Lab notes: designing a minibinder against a DUF1905 domain protein

The target is a DUF1905 domain-containing protein from Sphingomonadales. The binder is a 76-residue minibinder with three helices.

Target sequence: MSDDAYATTTTLWRWSGGANGGDWFFVTVDGEVGEALSATALMHRLETGRRAGWGSVKVTVQVGETEWRTSAFPSKERGWMVPIKASVRKAEGLIEGEAFALQLKF
Starting design: QKFAFDLDNLSKRQYDRVLAIIAAFAELDDDEEEERGLDILDERDEEVVEEVGDILSKYGPDAKKYVRRFIRYFNQ

A model of the two together, with the target as the first chain:
């Protein structure tokens, strides 16, 4: 029942909300890690008899020295998405379009 | 009726509203508060979720105080 840890290299992508909204940032997680997220979501559905809220998987994320909890969200169009909050981006000096290492546990 | 979230079946406008919710809740400093807020919304009617999404998409970073107020209200 322990969480498995997965490592990947990813880049930030920007999403802008409405006319007065600011910019928000996500990463896409695909490949082996994305498949593991999908399997976890399916297992949760089978165990509970219902889809977990939002179809999401709760994850622990580590980038550099920073570790926090959030959720990964599915999308056919984008794959699995993980939001990267401003405090982490600032603390780790993450730059849109520049690759960085990310570890997920779930 | 509980809102059935399937990101793949939403219109573009609904999708943008859901992303605004996800992003705004993710900006909370308290990881447990984020998780609880999303769980609260998952249990609400479509109308409530869409209204919250409209607010968050319109106000961006300023909407975080509304998110915290919303979560506190439902935790009482």

The target site is rich in aromatic and basic side chains. Strands supply W13, W15, W24, F26, W68, F73 and M81, and a loop adds W54. Around these lie R51, K58, R69, K76, R78, K85 and R89, along with glycine-rich loops at G17–G22 and G53–G55. In the modelled starting complex, the binder's helix 1 sets L19 against W15, F26 and M81, while E27 forms a salt bridge with R89. Helix 2 brings D31 to K85, E34 to T70 and D39 to K58. The N-terminal loop places F5 on W54, L7 on P74 and D8 beside K76.

Structures and outcomes here are both computed: each verdict is a structure prediction model's opinion of the interface, not a laboratory measurement. Each design modifies the best design so far, and its substitutions are kept only if it ranks higher.

1. D16L/L19A/S57L/G60Y, made in the starting design, is predicted to impair binding, so the start remains the best design so far. D16 and L19 sit on helix 1, where D16 touches W15 and L19 covers W15, F26 and M81. S57, on helix 3, has no steady partner, and G60, in a loop, lies near G21 and G22. The model does not settle on a placement for the new complex, so no replacement contacts can be read. Alanine's smaller side chain probably covers less of the W15/F26/M81 surface, but the four changes cannot be separated.

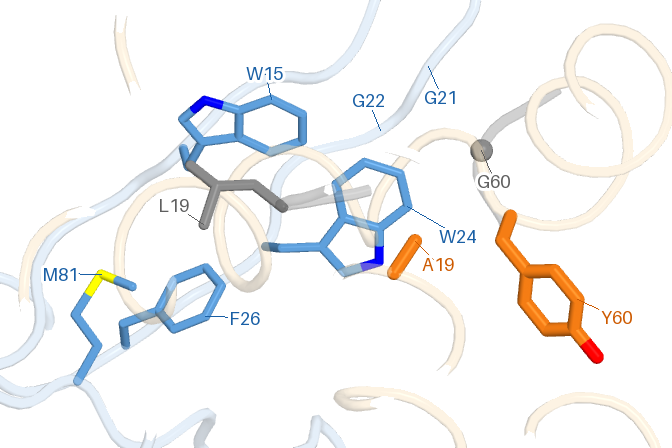
Old side chains are gray, new ones orange and target residues blue: L19A and G60Y laid onto the earlier design's pose, near W15, G21, G22, W24, F26 and M81. Only one of the repeated predictions is pictured each time, with dashes for its possible hydrogen bonds; the description keeps to bonds found in a majority of the models.

2. F5I/E35D is predicted to bind worse than the start, which is retained. F5, in the N-terminal loop, rests on W54; E35, on helix 2, lies against K58. Isoleucine stays hydrophobic but gives up the aromatic ring facing a tryptophan, a plausible cost. Aspartate keeps the negative charge on a shorter side chain. The new pose is uncertain, and the pair does not show which change matters more.

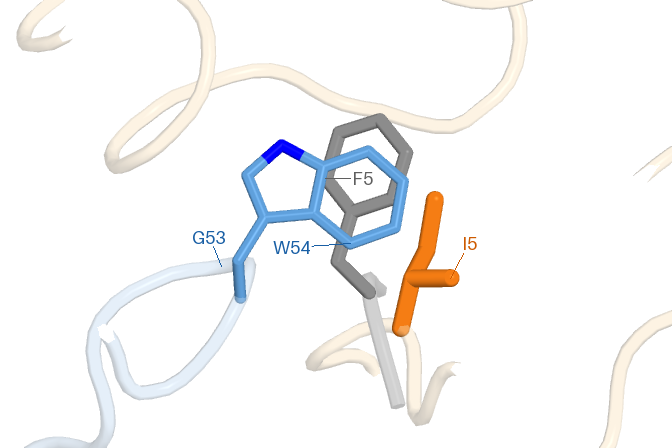
F5I beside G53 and W54 of the target.

3. D8R is predicted to be strongly damaging, and the start stays in place. D8, in the N-terminal loop, contacts K76 and its side chain hydrogen-bonds to that residue's backbone. Arginine reverses the charge in a neighborhood containing K76 and R51, so repulsion is a likely contributor. The model finds no dependable arrangement for the variant.

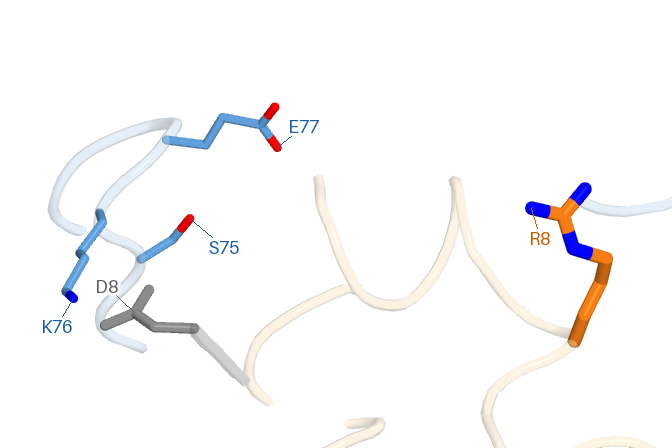
D8R laid onto the earlier design's pose, near S75, K76 and E77.

4. I22M/E27G is far inferior by the score, and neither substitution is carried forward. Both residues are on helix 1. I22 contacts F73; E27 touches K85, hydrogen-bonds through its side chain to the backbone of A86 and pairs with R89. Glycine has no side chain with which to make any of E27's interactions, which may explain part of the loss. The contribution of I22M remains unknown, as the predicted placement is unreliable.

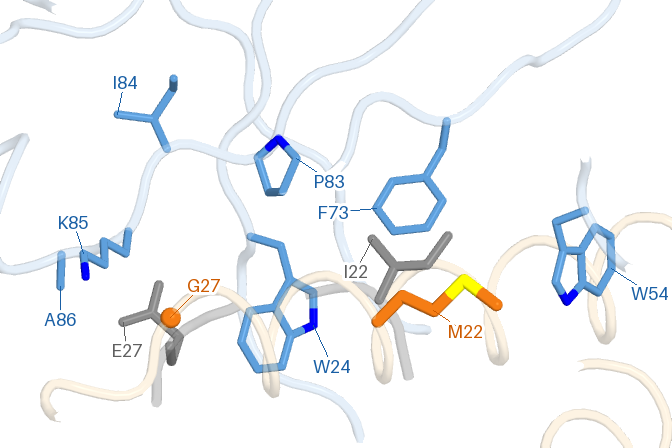
I22M and E27G near W24, W54, F73, P83, I84, K85 and A86.

5. L7M is predicted to bind much worse, leaving the start as the best design so far. L7 is a loop residue resting on P74. Methionine is also hydrophobic and similar in size, so loss of greasy character cannot be the reason. The contacts do not explain so large a drop, and the variant has no trustworthy pose to consult.

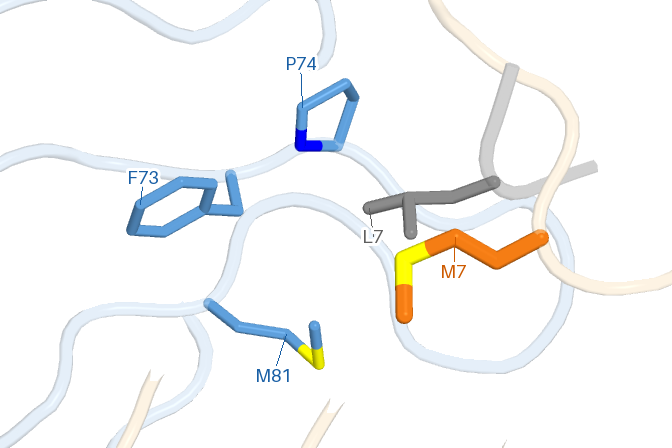
L7M near F73, P74 and M81.

6. G60D is predicted to impair binding severely; G60 is kept. This loop glycine only grazes G21 and G22 of the target. Aspartate introduces both bulk and charge where there was no side chain, and the close quarters may not accommodate them. That is an inference, since the new complex is not modelled with confidence.

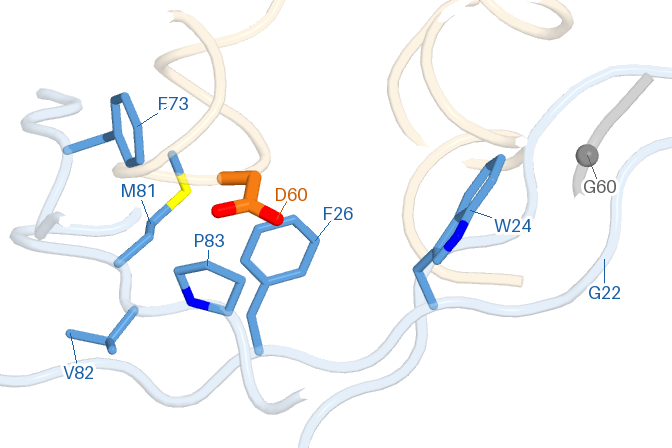
G60D laid onto the earlier design's pose, near G22, W24, F26, F73, M81, V82 and P83.

7. L19K/E27Q/E35D/K58V is predicted to be highly damaging, and the start is still unchanged. L19 and E27 are on helix 1, E35 is on helix 2, and K58, on helix 3, lies near N20. L19K puts a charge where leucine met W15, F26 and M81, while E27Q removes the charge that paired with R89. Losing hydrophobic cover and charge pairing together would plausibly hurt, but the shares are unresolved and the pose is unclear.

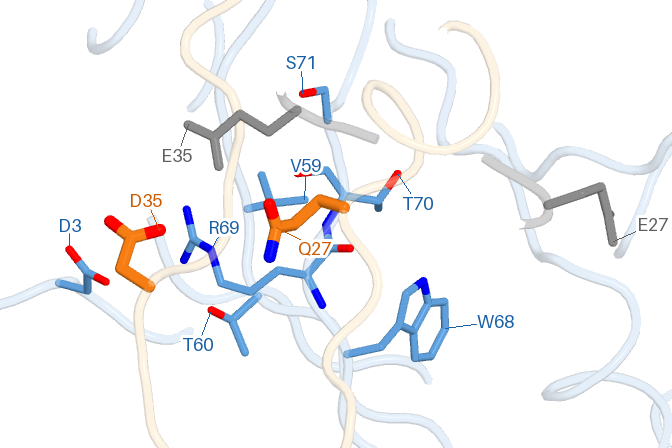
E27Q and E35D laid onto the earlier design's pose, near D3, V59, T60, W68, R69, T70 and S71.

8. E35Y/D39E is predicted to bind worse than the start, so both helix 2 residues revert. E35 contacts K58, and D39 forms a salt bridge with the same lysine. Tyrosine removes one negative charge near K58, which may weaken the local attraction; glutamate preserves the other on a longer side chain. With no settled pose, the two effects cannot be told apart.

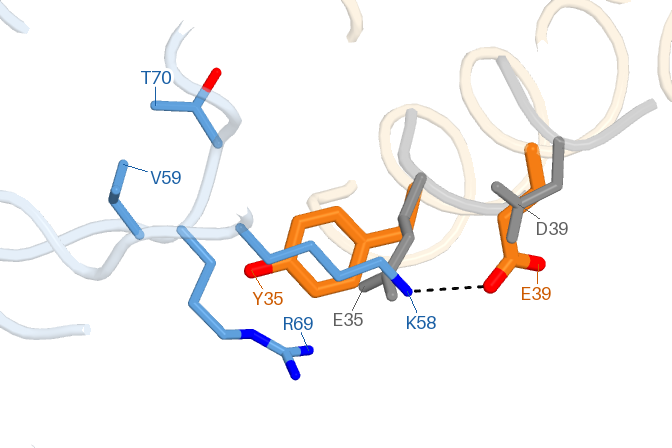
E35Y and D39E near K58, V59, R69 and T70.

9. D42A/S57K is predicted to improve binding and becomes the best design so far. On helix 2, D42 touches G53; A42 keeps that contact and adds W54. On helix 3, S57 had no steady partner, whereas K57 reaches G17 and its side chain hydrogen-bonds to that residue's backbone. Small, uncharged alanine probably suits the surface beside W54 better than aspartate does. The credit is shared, because neither substitution is tested alone.

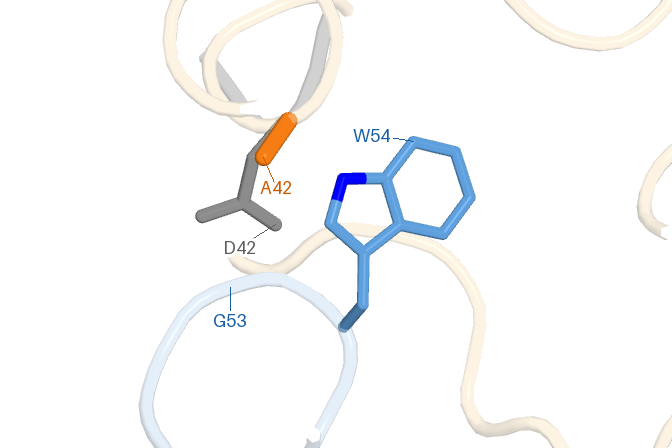
D42A beside G53 and W54.

10. A4N/Y15F/A23G/D31E, added to the previous design, is predicted to be advantageous, and all four substitutions are carried forward. In the N-terminal loop, N4 shifts from the edge of G53 to the edge of R51. On helix 1, F15 now lies against W15, R78 and M81, while G23 has only slight contact with W24 and F26. On helix 2, E31 keeps W68, R69 and the salt bridge with K85, but loses the hydrogen bond to the R69 backbone. Elsewhere, I22 gains W54, A20 loses W15 and L41 loses W54. Phenylalanine's less polar ring may favor its new contacts, but nothing isolates it from the other three changes.

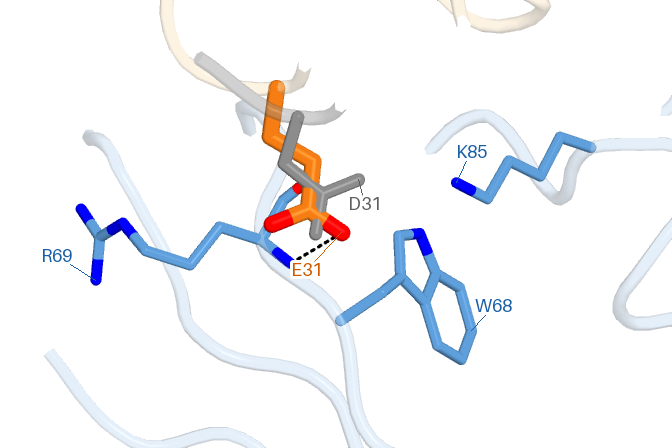
D31E near W68, R69 and K85.

11. E27Y/G60S is predicted to bind far worse, so the previous design stands. E27 again engages K85, the A86 backbone and R89 from helix 1, and G60 sits in its loop near G21 and G22. Tyrosine lacks the negative charge that suits this basic patch, a likely disadvantage. Serine also adds a side chain at G60, and the uncertain pose leaves the two effects entangled.

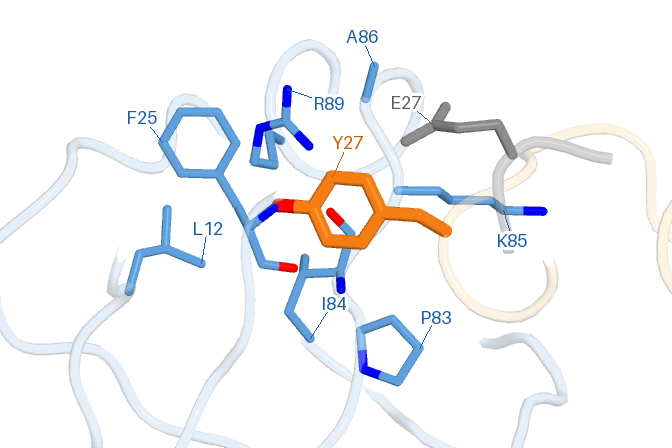
E27Y laid onto the earlier design's pose, near L12, F25, P83, I84, K85, A86 and R89.

12. E34D/E35K/L56I/K58F is predicted to impair binding strongly, and none of it is kept. On helix 2, E34 hydrogen-bonds to T70, but D34 only brushes it; K35 still touches K58, now with like charges facing each other. On helix 3, I56 gains contact with W24, and F58 stays near N20 while losing G21. The shorter aspartate may not sustain the T70 interaction. The gain at W24 does not rescue the combination, whose individual costs remain unknown.

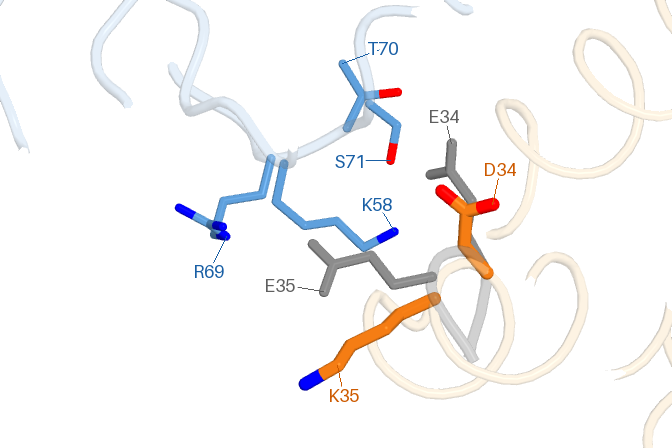
E35K and E34D near K58, R69, T70 and S71.

13. V18I/A42G is predicted to bind worse, and V18 and A42 are retained. On helix 1, I18 still covers W54, as V18 did. On helix 2, A42 touches G53, while G42 leaves only a slight contact with W54. E27 also loses its salt bridge with R89, although L38 gains F73. Removing alanine's methyl group plausibly costs some contact, but V18I cannot be cleared of blame.

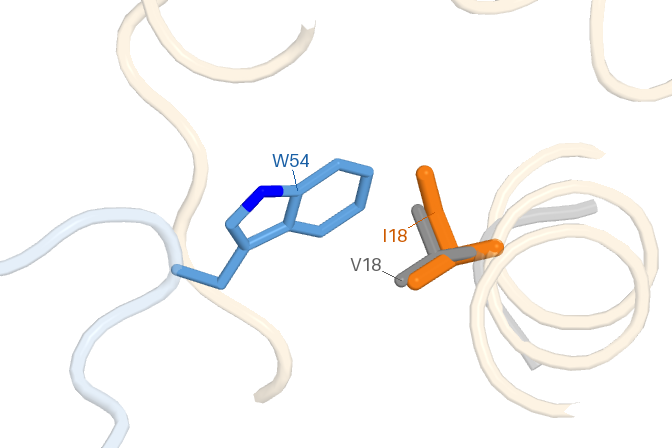
V18I beside W54.

14. D39E, tested alone, is predicted to impair binding, so D39 remains. On helix 2, D39 forms a salt bridge with K58; E39 has no steady target contact. The charge is unchanged, so side-chain length is the likelier problem. The backbones of F3 and F5 gain hydrogen bonds to W54 and R51, and A20 gains W15, but F15 loses W15. These gains do not offset the predicted loss.

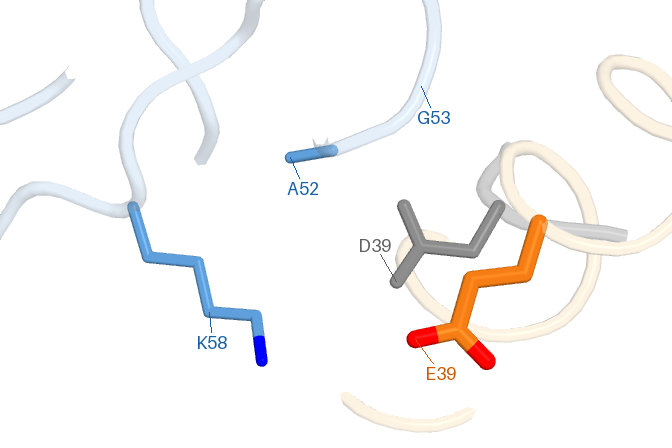
D39E near A52, G53 and K58.

15. A20G is predicted to improve binding greatly and becomes the best design so far. A20, on helix 1, touches W24 through its small side chain; G20 instead forms a backbone hydrogen bond to W24. The backbone of D16 gains a hydrogen bond to W15, E27 gains W24 and L41 regains W54. In exchange, F15 loses W15, I21 loses W54 and E27 loses its salt bridge with R89. Removing the methyl group may let the helix backbone come closer to the target. Glycine often weakens helices, so this benefit belongs to this position, not to helices in general.

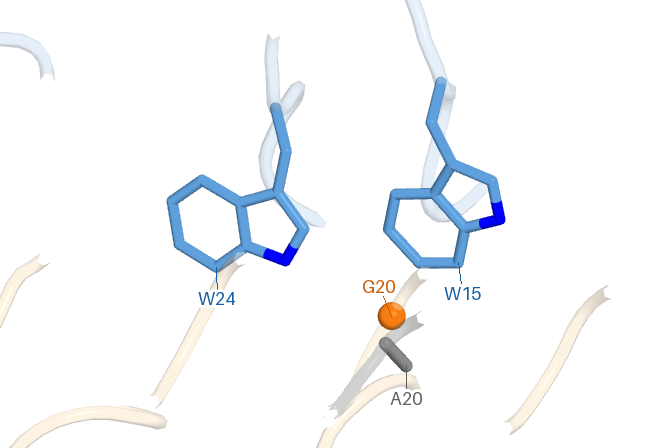
A20G near W15 and W24.

16. D8R, now tried in the improved background, is again predicted to be strongly damaging, and D8 is retained. D8 contacts S75 and K76 and hydrogen-bonds through its side chain to the K76 backbone. R8 instead touches P74 and S75, with its positive charge close to that of R51. Charge repulsion is a reasonable explanation. N4 also loses side-chain hydrogen bonds to the backbones of R51, A52 and W54, while new contacts from L7 to P74 and L38 to W54 do not compensate.

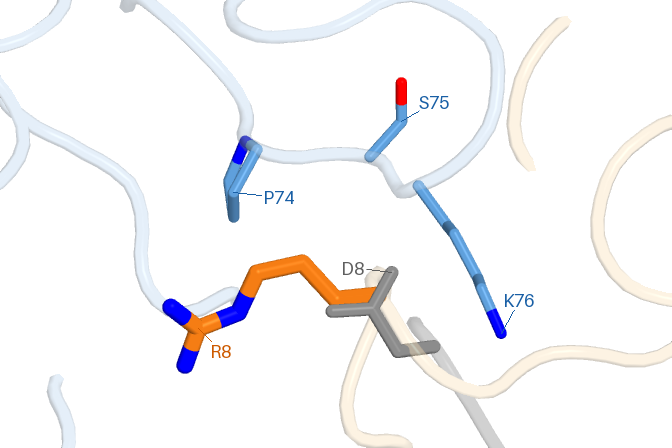
D8R near P74, S75 and K76.

17. E34R is far inferior by the score, leaving the best design so far intact. On helix 2, E34 contacts T70 and hydrogen-bonds to it; R34 redirects its side chain to the R69 backbone. E31 exchanges its salt bridge with K85 for one with R69 and loses W68, while D29 picks up K85 and L7 gains P74. Placing another positive charge beside R69 is probably unfavorable, even though some acidic partners rearrange.

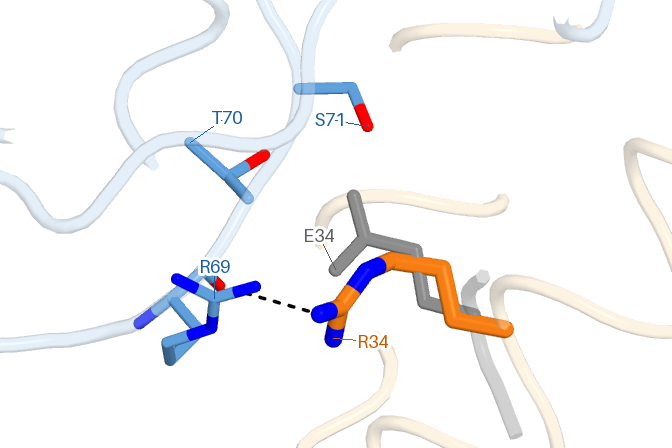
E34R near R69, T70 and S71.

18. D8R/V18A is predicted to bind much worse, so both original residues stay. R8 still touches P74, S75 and K76 but loses D8's hydrogen bond to the K76 backbone. On helix 1, A18 leaves only a light contact with W54, which V18 had covered. N4 loses hydrogen bonds to the A52 and W54 backbones, and D39 loses one to the G53 backbone. E27 recovers R89, L7 gains P74 and I21 gains W54, without rescuing the design. Reversed charge at position 8 is a likely burden; any added cost from V18A is not isolated.

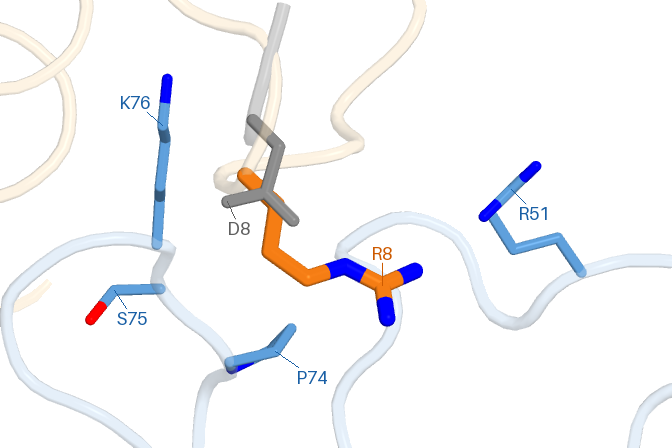
D8R near R51, P74, S75 and K76.

19. I40K is predicted to impair binding, and I40 is retained. This helix 2 residue has no steady target contact before or after the substitution. L38 gains W54, but E31 loses W68 and its salt bridge with K85. Lysine may disturb the binder indirectly by replacing a hydrophobic side chain with a charged one, though the contacts do not establish how.

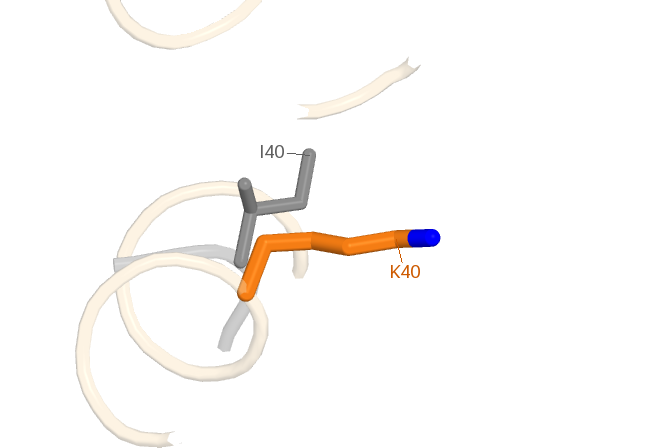
I40K on the binder, with no target residue close enough to be drawn.

The overall best is the design carrying A20G, together with A4N, Y15F, A23G, D31E, D42A and S57K. It is predicted to bind far better than the start.

Final design: QKFNFDLDNLSKRQFDRVLGIIGAFAELDDEEEEERGLDILAERDEEVVEEVGDILKKYGPDAKKYVRRFIRYFNQ

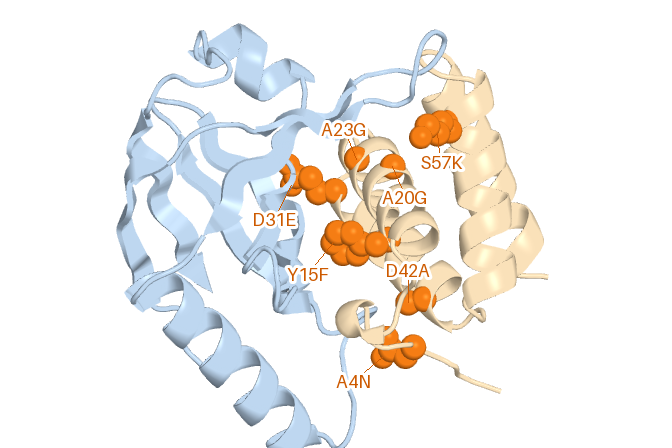
The complete final complex, with the target in pale blue, the binder in pale orange and the side chains that differ from the start as orange spheres.

The predictions favor a binder that covers the target's aromatic surface with fitted hydrophobic side chains and surrounds it with well-placed acids. L19 covers W13, W15, F26 and M81, while I22 reaches F26, W54, F73 and P83. F5, L7, V18 and L41 gather around W54. Leucine at position 7 is favored even over methionine; alternatives at 5, 18, 19 and 22 also fare worse, but only in combinations.

Around that core, the predictions favor D8 near K76, E34 at T70 and D39 at K58. Arginine at 8 or 34 is best avoided, and extending D39 to glutamate is also disfavored. E27, beside K85 and A86, looks valuable, since every design replacing it does much worse, though always with other changes. E31 keeps the link to K85 in the final design, but its advantage over aspartate is not isolated.

Small residues matter where the chains come close. Glycine at 20 has the clearest support, alongside W24. Glycine at 60 is strongly preferred to aspartate, while tyrosine and serine there appear only in losing combinations. Alanine at 42 suits G53 and W54, and K57 suits G17, though these two arrived together. N4's side chain reaches the backbones of R51, A52 and W54 in the final model, but its separate benefit is untested. Finally, I40 is worth preserving despite lacking a direct contact: a residue away from the target can still affect the predicted interface.